The target is the Asp/Glu/hydantoin racemase from Rhodobacterales.

Target sequence: MNQPNQKQVRIGMLTPSSNTVVEPWCFKIVDSFENTSVHFGRVEVLWIDDKEASFSQFYDENMLRGFELLSHVKPTVIGWNGTSASWLGIDQDRILVKEITRRTGYPAVTSTLSIIEALRALKIKKIGLVTPYVNSIQERIINNFSLEKLDCISERHFNLTDNFSFGEVSEDRIESAAEEVVADGAEAVIILCTNLAGAGIAARLEDKTGVPILDSVVLTVWGALRTAGISTSSLEKWSPAISNIL

Starting nanobody binder, numbered sequentially rather than by an antibody scheme: EVQLVESGGGLVQPGGSLRLSCAASGFTFLFYPMAWFRQAPGKEREGVSGIVTVVGTTYYADSVKGRFTISSDNAKNTVYLQMNSLRPEDTAVYYCAREIGVNLPQIFKSEMGYWGKGTLVTVSS

The predicted pose of the binder on its target:
């Protein structure tokens, strides 16, 4: 039985409709936090390529409606569980979080902005990328991060377009790609997609290599907890590097 | 379908004023900064002004600062360019444009993905 007047932290998370990774891992990650819960909405996202129809899945009235529905749980923070700004433009998410707050009155985070915040707090400029995407999307990501003064010195991508299939990439393939990126000299490796199941291997690989391994699902939860004013030190088992960011 | 429709161009004497409009449809207006570009005959297209529609922050090319004012009516999905103290060198086809995605420091340097058909402004005596 909860004590009267104890503050409840509710994180409202909008998630791509074909994503199978965010929900199971978010539940595991937040299990370490007292009086903290995650609540999910979905928005239609089915495939990622460089065509207008794929780009049009994002940043529209369907996303806004999803955030409005999430506001009904009176959340402490609202999150976008997507890395779409990484190929559509980082400022797209800066506009998004302002619009979420204007419409709902709640603070907002995104996967992409949380990752960038962590990299800056860690003073990392030379990054490595592991993604599921096709080459044209990867090239857009590399360019957009360079505009943020983040130099992608190594990358691996799995050449997939079907968003559901990203969640089927094995942990072994993700870990092998990240190891190659570390070997190429990256100061941090970003598993840049919330539908890549990197949360289960990131901390172990970080311990093995001494290089931060930043999983998008872990980083989105980290961004949400920080925005809610909650200590993130309990995230050590998921990401040692970000657990030490004050 | 993204559509951008300019209006308000015409012939005006030096020192005169014109107001251009851009009606936008087919996308969620507040998610996308809007920009005006212009292209004089034989010249490259150049950025004129931009607005971040959600917050109202504005950008201007040096050549038009103090003379041109960009604004938006977000309820009507419409962007305006008020052009005062017009000069012959302002003669151009004026285009409303939107990026595919959003990179704000690059609004005039970005390759725009969506363009209107343009409206001609002629400044001559």
């Amino acid at each position: 039985m909860n004590q009267p007047n104890q503050k409840q932290v509710r994180i409202g998370m909008l998630t791509p409709s074909s994503n199978t990774v965010v929900e199971p891992w978010c539940f595991k990650i937040v299990d370490s936090f007292e009086n903290t819960s995650v609540h999910f909405g979905r928005v239609e996202v089915l495939w990622i390529d460089d065509k207008e129809a794929s780009f049009s899945q994002f940043y529209d009235e369907n996303m806004l409606r999803g955030f409005e529905l999430l506001s009904h749980v009176k959340p402490t923070v609202i999150g976008w569980n997507g890395t779409s700004a990484s190929w559509l433009g980082i400022d797209q998410d800066r506009i998004l979080v302002k619009e979420i707050t204007r419409r709902t009155g709640y603070p907002a985070v995104t996967s992409t902005l949380s990752i960038i915040e962590a990299l800056r707090a860690l003073k990392i400029k030379k990054i490595g990328l592991v993604t599921p995407y096709v080459n044209s999307i990867q090239e857009r990501i590399i360019n957009n991060f360079s505009l943020e003064k983040l130099d992608c010195i190594s990358e691996r991508h799995f050449n997939l377009t079907d968003n559901f299939s990203f969640g089927e990439v094995s942990e072994d393939r993700i870990e092998s790609a990240a190891e190659e990126v570390v070997a190429d000299g990256a100061e941090a490796v970003i598993i840049l997609c919330t539908n890549l199941a990197g949360a289960g291997i990131a901390a172990r690989l970080e311990d093995k290599t001494g290089v931060p391994i930043l999983d998008s699902v872990v980083l989105t939860v980290w961004g949400a907890l920080r925005t809610a004013g909650i200590s993130t030190s309990s995230l050590e088992k998921w990401s040692p590097a970000i657990s030490n960011i004050l | 379908e993204v559509q951008l429709v300019e209006s308000g161009g015409g012939l005006v004497q030096p020192g005169g004023s014109l107001r251009l409009s851009c009606a936008a449809s087919g996308f969620t207006f507040l998610f996308y900064p809007m920009a005006w570009f212009r292209q004089a005959p034989g010249k490259e297209r150049e950025g004129v002004s931009g607005i971040v529609t959600v917050v109202g922050t504005t950008y201007y090319a040096d050549s038009v600062k103090g003379r041109f004012t960009i604004s938006s009516d977000n309820a009507k999905n419409t962007v305006y360019l008020q052009m005062n103290s017009l000069r012959p060198e302002d003669t151009a086809v004026y285009y409303c444009a939107r990026e595919i995605g959003v990179n704000l420091p690059q609004i005039f340097k970005s390759e725009m993905g969506y363009w209107g058909k343009g409206t001609l402004v002629t400044v001559s005596s």

Nothing here rests on binding measurements: every structure and every outcome is a computed prediction.

Q: What happens when the binder's Tyr114, in CDR3, is changed to Thr?

A: The edit is predicted to be damaging. Tyr114 lies against the target's Glu52 and hydrogen-bonds to it, whereas the shorter Thr hardly reaches it. The binder's Arg98 picks up a salt bridge to Glu52, but its Val102 loses contact with the target's Ile95. A hydroxyl alone seems to be no substitute for the reach and surface of tyrosine. The starting sequence remains the working design.

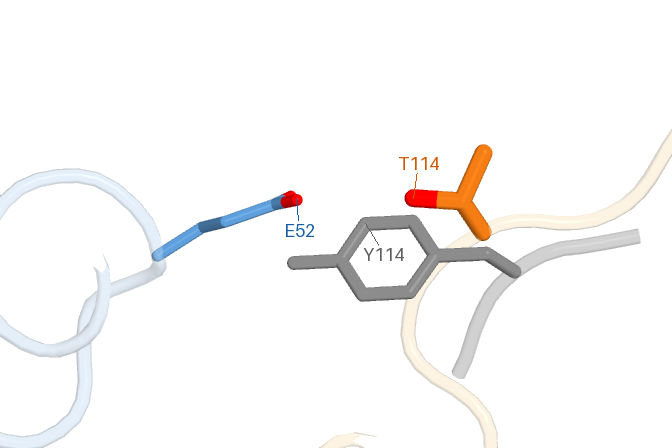
Tyr114 to Thr beside the target's Glu52, with the old side chain in gray, the new one in orange and target residues in blue. Here and below, any dashes link polar atoms that lie close in one sampled model; the description keeps to bonds found in a majority of the models.

Q: How does the binder respond to Pro33 to Phe in CDR1?

A: This mutant is predicted to be severely damaging. Pro33 rests on the target's Ile95, in a helix. With Phe, the binder cannot be placed reliably, so there are no new contacts to interpret. The large ring may not fit, or the loop may need proline's rigidity. Pro33 stays.

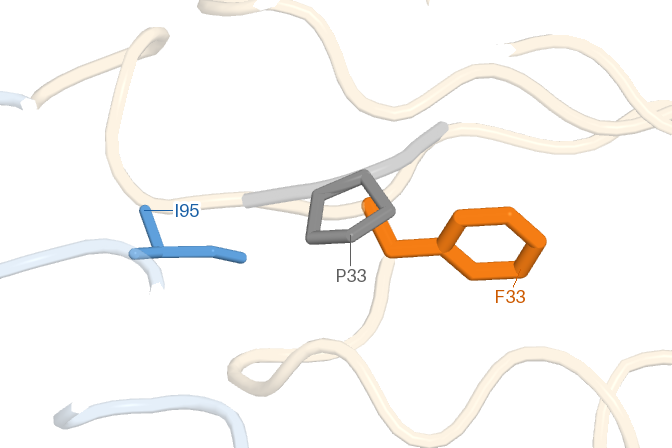
Pro33 to Phe, laid onto the earlier design's pose, with the target's Ile95.

Q: Does it matter if the binder's Leu30, also in CDR1, becomes its isomer Ile?

A: Yes, the edit is predicted to be advantageous. Leu30 only grazes the target's Ile95, Glu99 and Arg102, while Ile settles against that Glu99. Isoleucine branches nearer the backbone, which may position its bulk better against the carbon portion of the glutamate side chain. Ile30 enters the working design.

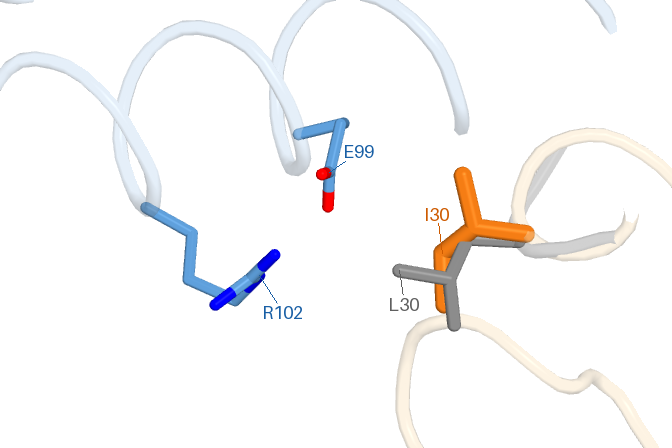
Leu30 to Ile, with the target's Glu99 and Arg102.

Q: What comes of changing the new Ile30 to Tyr?

A: The prediction is that this is strongly damaging. Tyr keeps the contact with the target's Glu99, adds one with its Leu64, and hydrogen-bonds to its Glu61 and Arg103. These gains do not explain the result. Fitting the ring may carry a cost elsewhere, and a longer set of contacts need not mean a better design. Ile30 is kept.

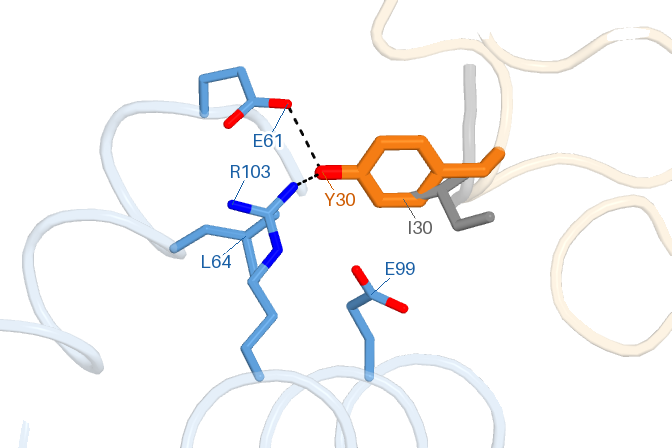
Ile30 to Tyr, with the target's Glu61, Leu64, Glu99 and Arg103.

Q: Next door in CDR1, what is the effect of Phe31 to Ala?

A: It is predicted to be highly damaging. The binder's Phe31 nestles among the target's Tyr59, Asp60, Leu64, Leu96 and Glu99, while its backbone hydrogen-bonds to the target's Gln92. The Ala mutant yields no dependable model of the complex. A methyl group probably cannot fill this partly hydrophobic site, which suggests that the ring is an anchor. The working design keeps Phe31.

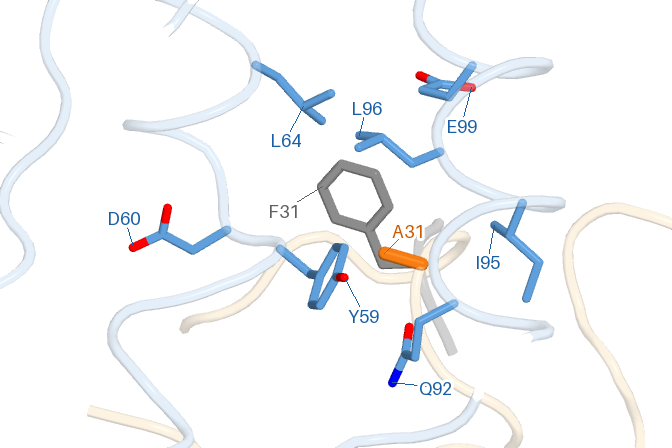
Phe31 to Ala among the target's Tyr59, Asp60, Leu64, Gln92, Ile95, Leu96 and Glu99.

Q: Back at binder position 30, how does Ile30 to Thr fare?

A: Thr is predicted to be tolerated, leaving the design about level. It hydrogen-bonds to the target's Glu99, where Ile made a nonpolar contact. The binder's Thr28 also gains a hydrogen bond to the target's Glu61, while the binder's Val54 parts from the target's Ile95. Ile and Thr both branch at the beta carbon, unlike Leu and Tyr, so shape may matter more here than polarity. With no clear gain, Ile30 stays.

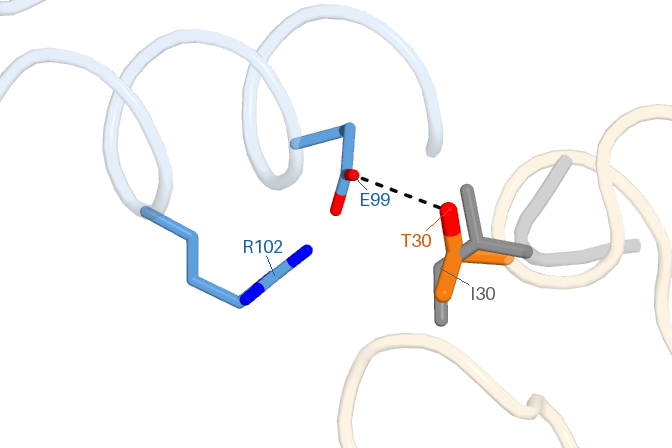
Ile30 to Thr, with the target's Glu99 and Arg102.

Q: The binder has its own Glu99, in CDR3. What does Glu99 to Leu do?

A: This edit is predicted to be very damaging. Neither side chain holds a steady contact with the target, but the neighbours rearrange. The binder's Ile100 leaves the target's Phe55, and its Val102 loses both contact with the target's Gln92 and a backbone hydrogen bond to the target's Leu88. The binder's Gly101 bonds to Leu88 instead. The glutamate may therefore help set the shape of CDR3, and it is retained.

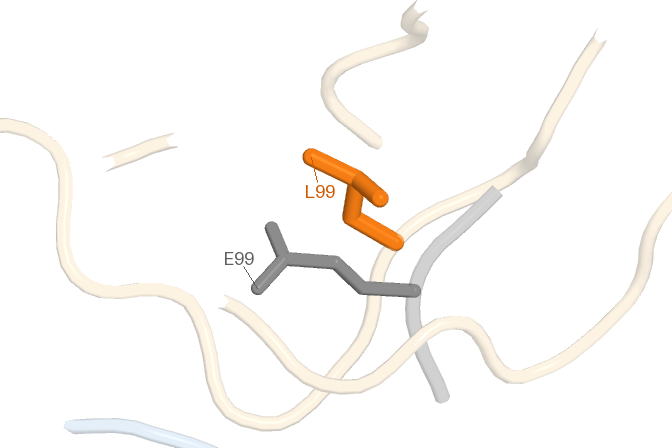
The binder's Glu99 to Leu, with no target residue close enough to be drawn.

Q: What if CDR3 gains a side chain through Gly101 to Gln?

A: The change is predicted to be tolerated, with no real difference either way. Gly101 only skims the target's Leu88 and Gln92. Gln leans on Leu88 and hydrogen-bonds to the target's Asn144. The new contacts bring no net benefit, perhaps because immobilizing a long, flexible side chain offsets them. The working design keeps Gly101.

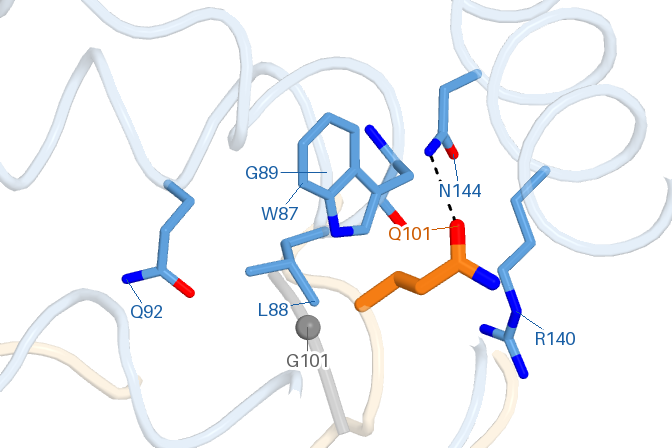
Gly101 to Gln, with the target's Trp87, Leu88, Gly89, Gln92, Arg140 and Asn144.

Q: How does a small polar residue perform in CDR1, with Phe31 to Ser?

A: Like Ala, Ser is predicted to be severely damaging. Again no trustworthy arrangement of the two proteins emerges. Both edits remove the ring that sits against the target's Tyr59, Leu64 and Leu96, so lost hydrophobic bulk is the likely common cause. Phe31 remains.

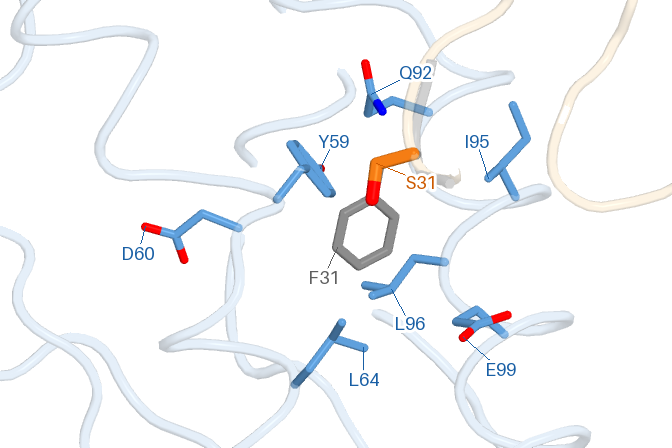
Phe31 to Ser, laid onto the earlier design's pose, with target residues including Tyr59, Leu64, Gln92 and Leu96.

Q: What follows from Thr28 to Asn, earlier in the binder's CDR1?

A: A strongly damaging effect is predicted. Thr28 fits against the target's Asp60 and Glu61, where a loop meets a helix, and hydrogen-bonds to the Glu61 backbone. Asn still hydrogen-bonds to Glu61 but loses the close fit, and the binder's Phe31 and Val54 both draw away from the target's Glu99. Polarity alone appears insufficient, and Thr28 is kept.

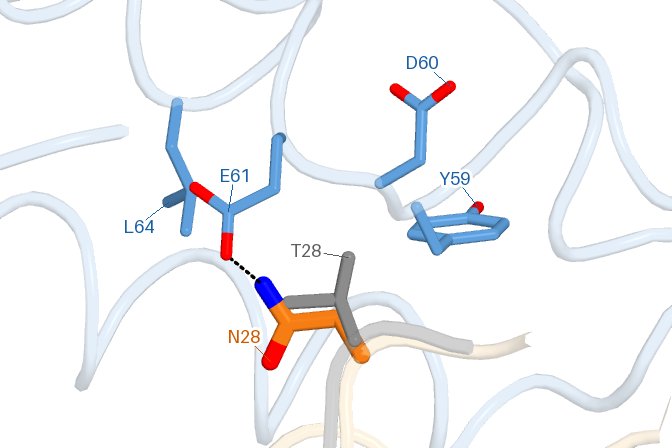
Thr28 to Asn, with the target's Tyr59, Asp60, Glu61 and Leu64.

Q: And Thr28 to Ile, which is similarly branched but nonpolar?

A: This too is predicted to be strongly damaging. Ile touches the target's Asp60, Glu61 and Leu64, but its side chain cannot hydrogen-bond to the backbone. The binder's Tyr32 gains contact with the target's Gln92, while its Phe31, Pro33 and Val54 lose the target's Asp60, Ile95 and Glu99, respectively. Together, the Asn and Ile mutants suggest that this site needs both the compact shape and the hydroxyl of Thr28, which stays.

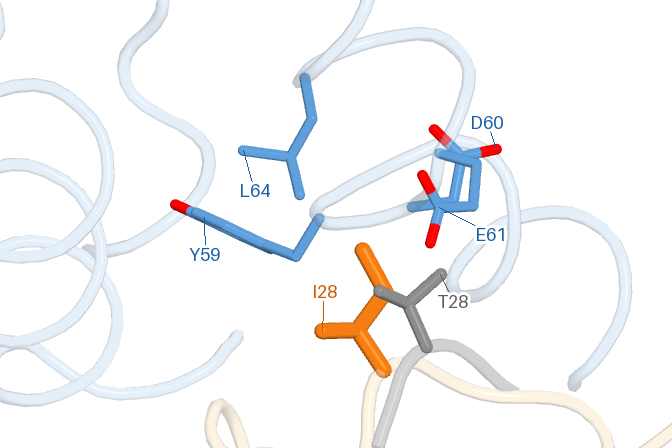
Thr28 to Ile, with the target's Tyr59, Asp60, Glu61 and Leu64.

Q: What does an isomer swap do in CDR3, with Ile100 to Leu?

A: The swap is predicted to be damaging. The binder's Ile100 presses against the target's Phe55, a natural pairing of aliphatic and aromatic surfaces. Leu loses that contact and merely brushes the target's Arg140. Moving the branch point apparently steers the side chain away from the ring. Ile100 is retained.

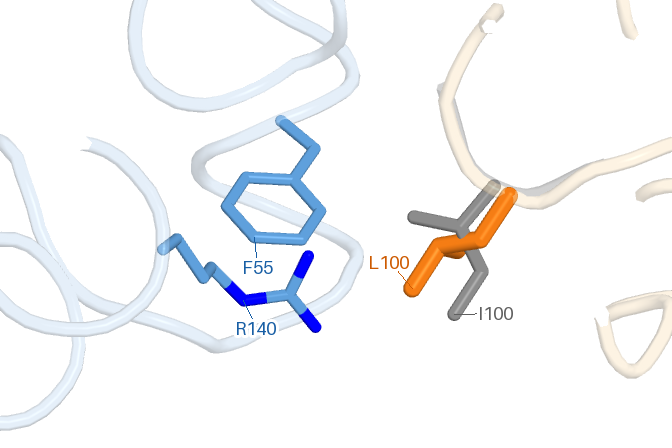
Ile100 to Leu, with the target's Phe55 and Arg140.

Q: How does Val52 to Lys, a positive charge in the binder's CDR2, turn out?

A: It is predicted to be highly damaging. Val52 makes a hydrophobic contact with the target's Ile95. Lys instead forms a salt bridge with the target's Asp91, and the whole binder shifts. Its Ile30 and Phe31 move onto Ile95, its Thr28 and Phe31 lose the target's Asp60, and Phe31 also loses the target's Glu99. The charge pair probably cannot pay for the disturbed fit of CDR1. Val52 stays.

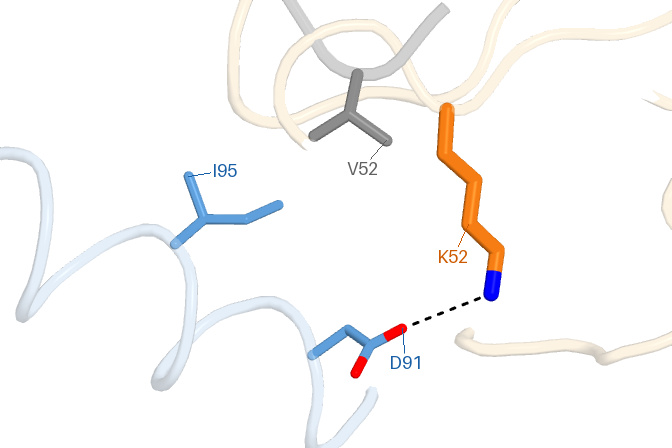
Val52 to Lys, with the target's Asp91 and Ile95.

Q: What is the result of Asn103 to Trp in CDR3?

A: Trp is predicted to be severely damaging. The binder's Asn103 lies against the target's Leu147, which might seem to invite a hydrophobic partner, yet the mutant has no convincing placement on the target. The indole may be too large, though there are no reliable contacts to confirm this. Asn103 is kept.

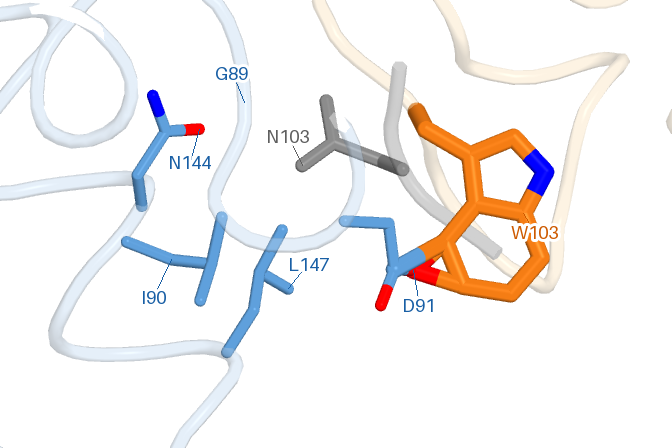
Asn103 to Trp, with the target's Gly89, Ile90, Asp91, Asn144 and Leu147.

Q: What happens when CDR3 sheds a side chain through Val102 to Gly?

A: The edit is predicted to be advantageous. Val102 contacts the target's Asp91 and Gln92 and forms backbone-to-backbone hydrogen bonds with its Leu88 and Asp91. Gly keeps only the bond to Leu88. Elsewhere, the binder's Phe31, Val52 and Val54 gain contacts with the target's Ile95, Asp91 and Lys98, respectively. Phe31 and Val54 give up the target's Glu99, and the binder's Pro33 gives up Ile95. A smaller, more flexible residue may let the other loops seat better. Gly102 joins Ile30 in the working design.

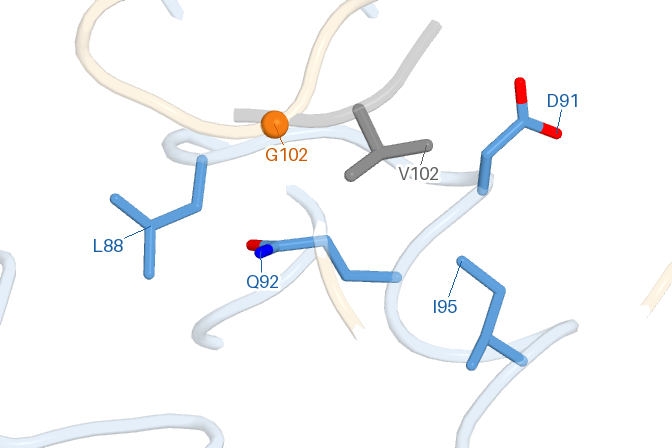
Val102 to Gly, with the target's Leu88, Asp91, Gln92 and Ile95.

Q: With Gly102 in place, how does the neighbouring edit Asn103 to Asp fare?

A: This mutant is predicted to be very damaging. In the working design, Asn103 now hydrogen-bonds to the target's Asn144. Asp makes only glancing contact with that residue and the target's Leu88, Gly89 and Arg140. In the binder's CDR2, Val52, Val54 and Val55 lose the target's Asp91, Lys98 and Arg94, respectively. Asp is nearly the same size as Asn, so its charge or missing hydrogen-bond donor is the likely problem. Given the Trp result as well, a small neutral amide seems to suit this position, and Asn103 stays.

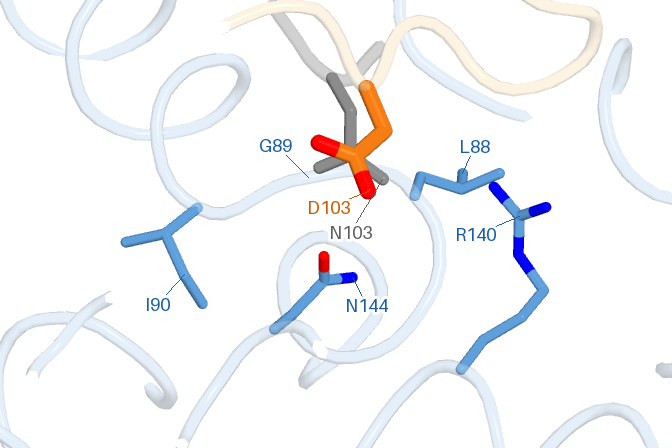
Asn103 to Asp, with the target's Leu88, Gly89, Ile90, Arg140 and Asn144.

The best design carries Leu30 to Ile and Val102 to Gly. Together they are predicted to be strongly advantageous over the start, and the interface is modelled with confidence.

Final sequence: EVQLVESGGGLVQPGGSLRLSCAASGFTFIFYPMAWFRQAPGKEREGVSGIVTVVGTTYYADSVKGRFTISSDNAKNTVYLQMNSLRPEDTAVYYCAREIGGNLPQIFKSEMGYWGKGTLVTVSS

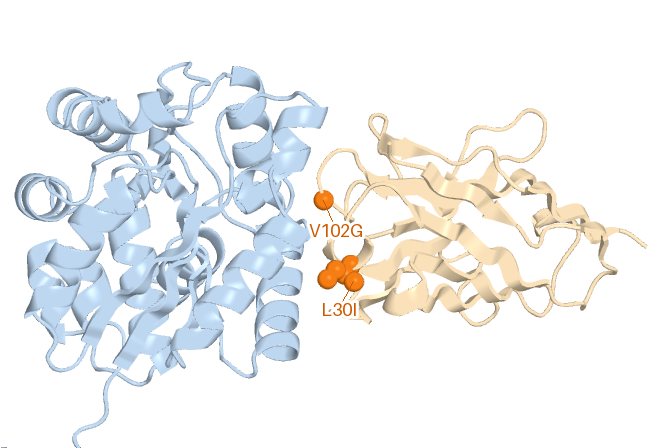
The final complex, with the target in pale blue, the binder in pale orange and the edited positions, Ile30 and Gly102, as orange spheres.

Against this target, the predictions favor a CDR1 anchored by a large hydrophobic ring, Phe31, among the target's Tyr59, Leu64, Ile95 and Leu96. Around it they favor the small, hydroxyl-bearing Thr28 by the target's Asp60, a beta-branched Ile or Thr at position 30 by the target's Glu99, and Pro at position 33. In CDR2, the compact, nonpolar Val52, Val54 and Val55 gather around the target's Ile95.

In CDR3, they favor Ile100 against the target's Phe55, a flexible Gly102 bonded to the backbone of the target's Leu88, a neutral Asn103 for the target's Asn144, and Tyr114 long enough to reach the target's Glu52. They also favor keeping the binder's Glu99, which forms a salt bridge with the target's Arg140 in the final model.

On the binder, the predictions argue against bulky aromatics at positions 30, 33 and 103, small residues at 31 and 114, Leu at 99 and 100, and new charges such as Lys52 or Asp103. An added hydrogen bond or salt bridge earns little in these models if the surrounding fit suffers.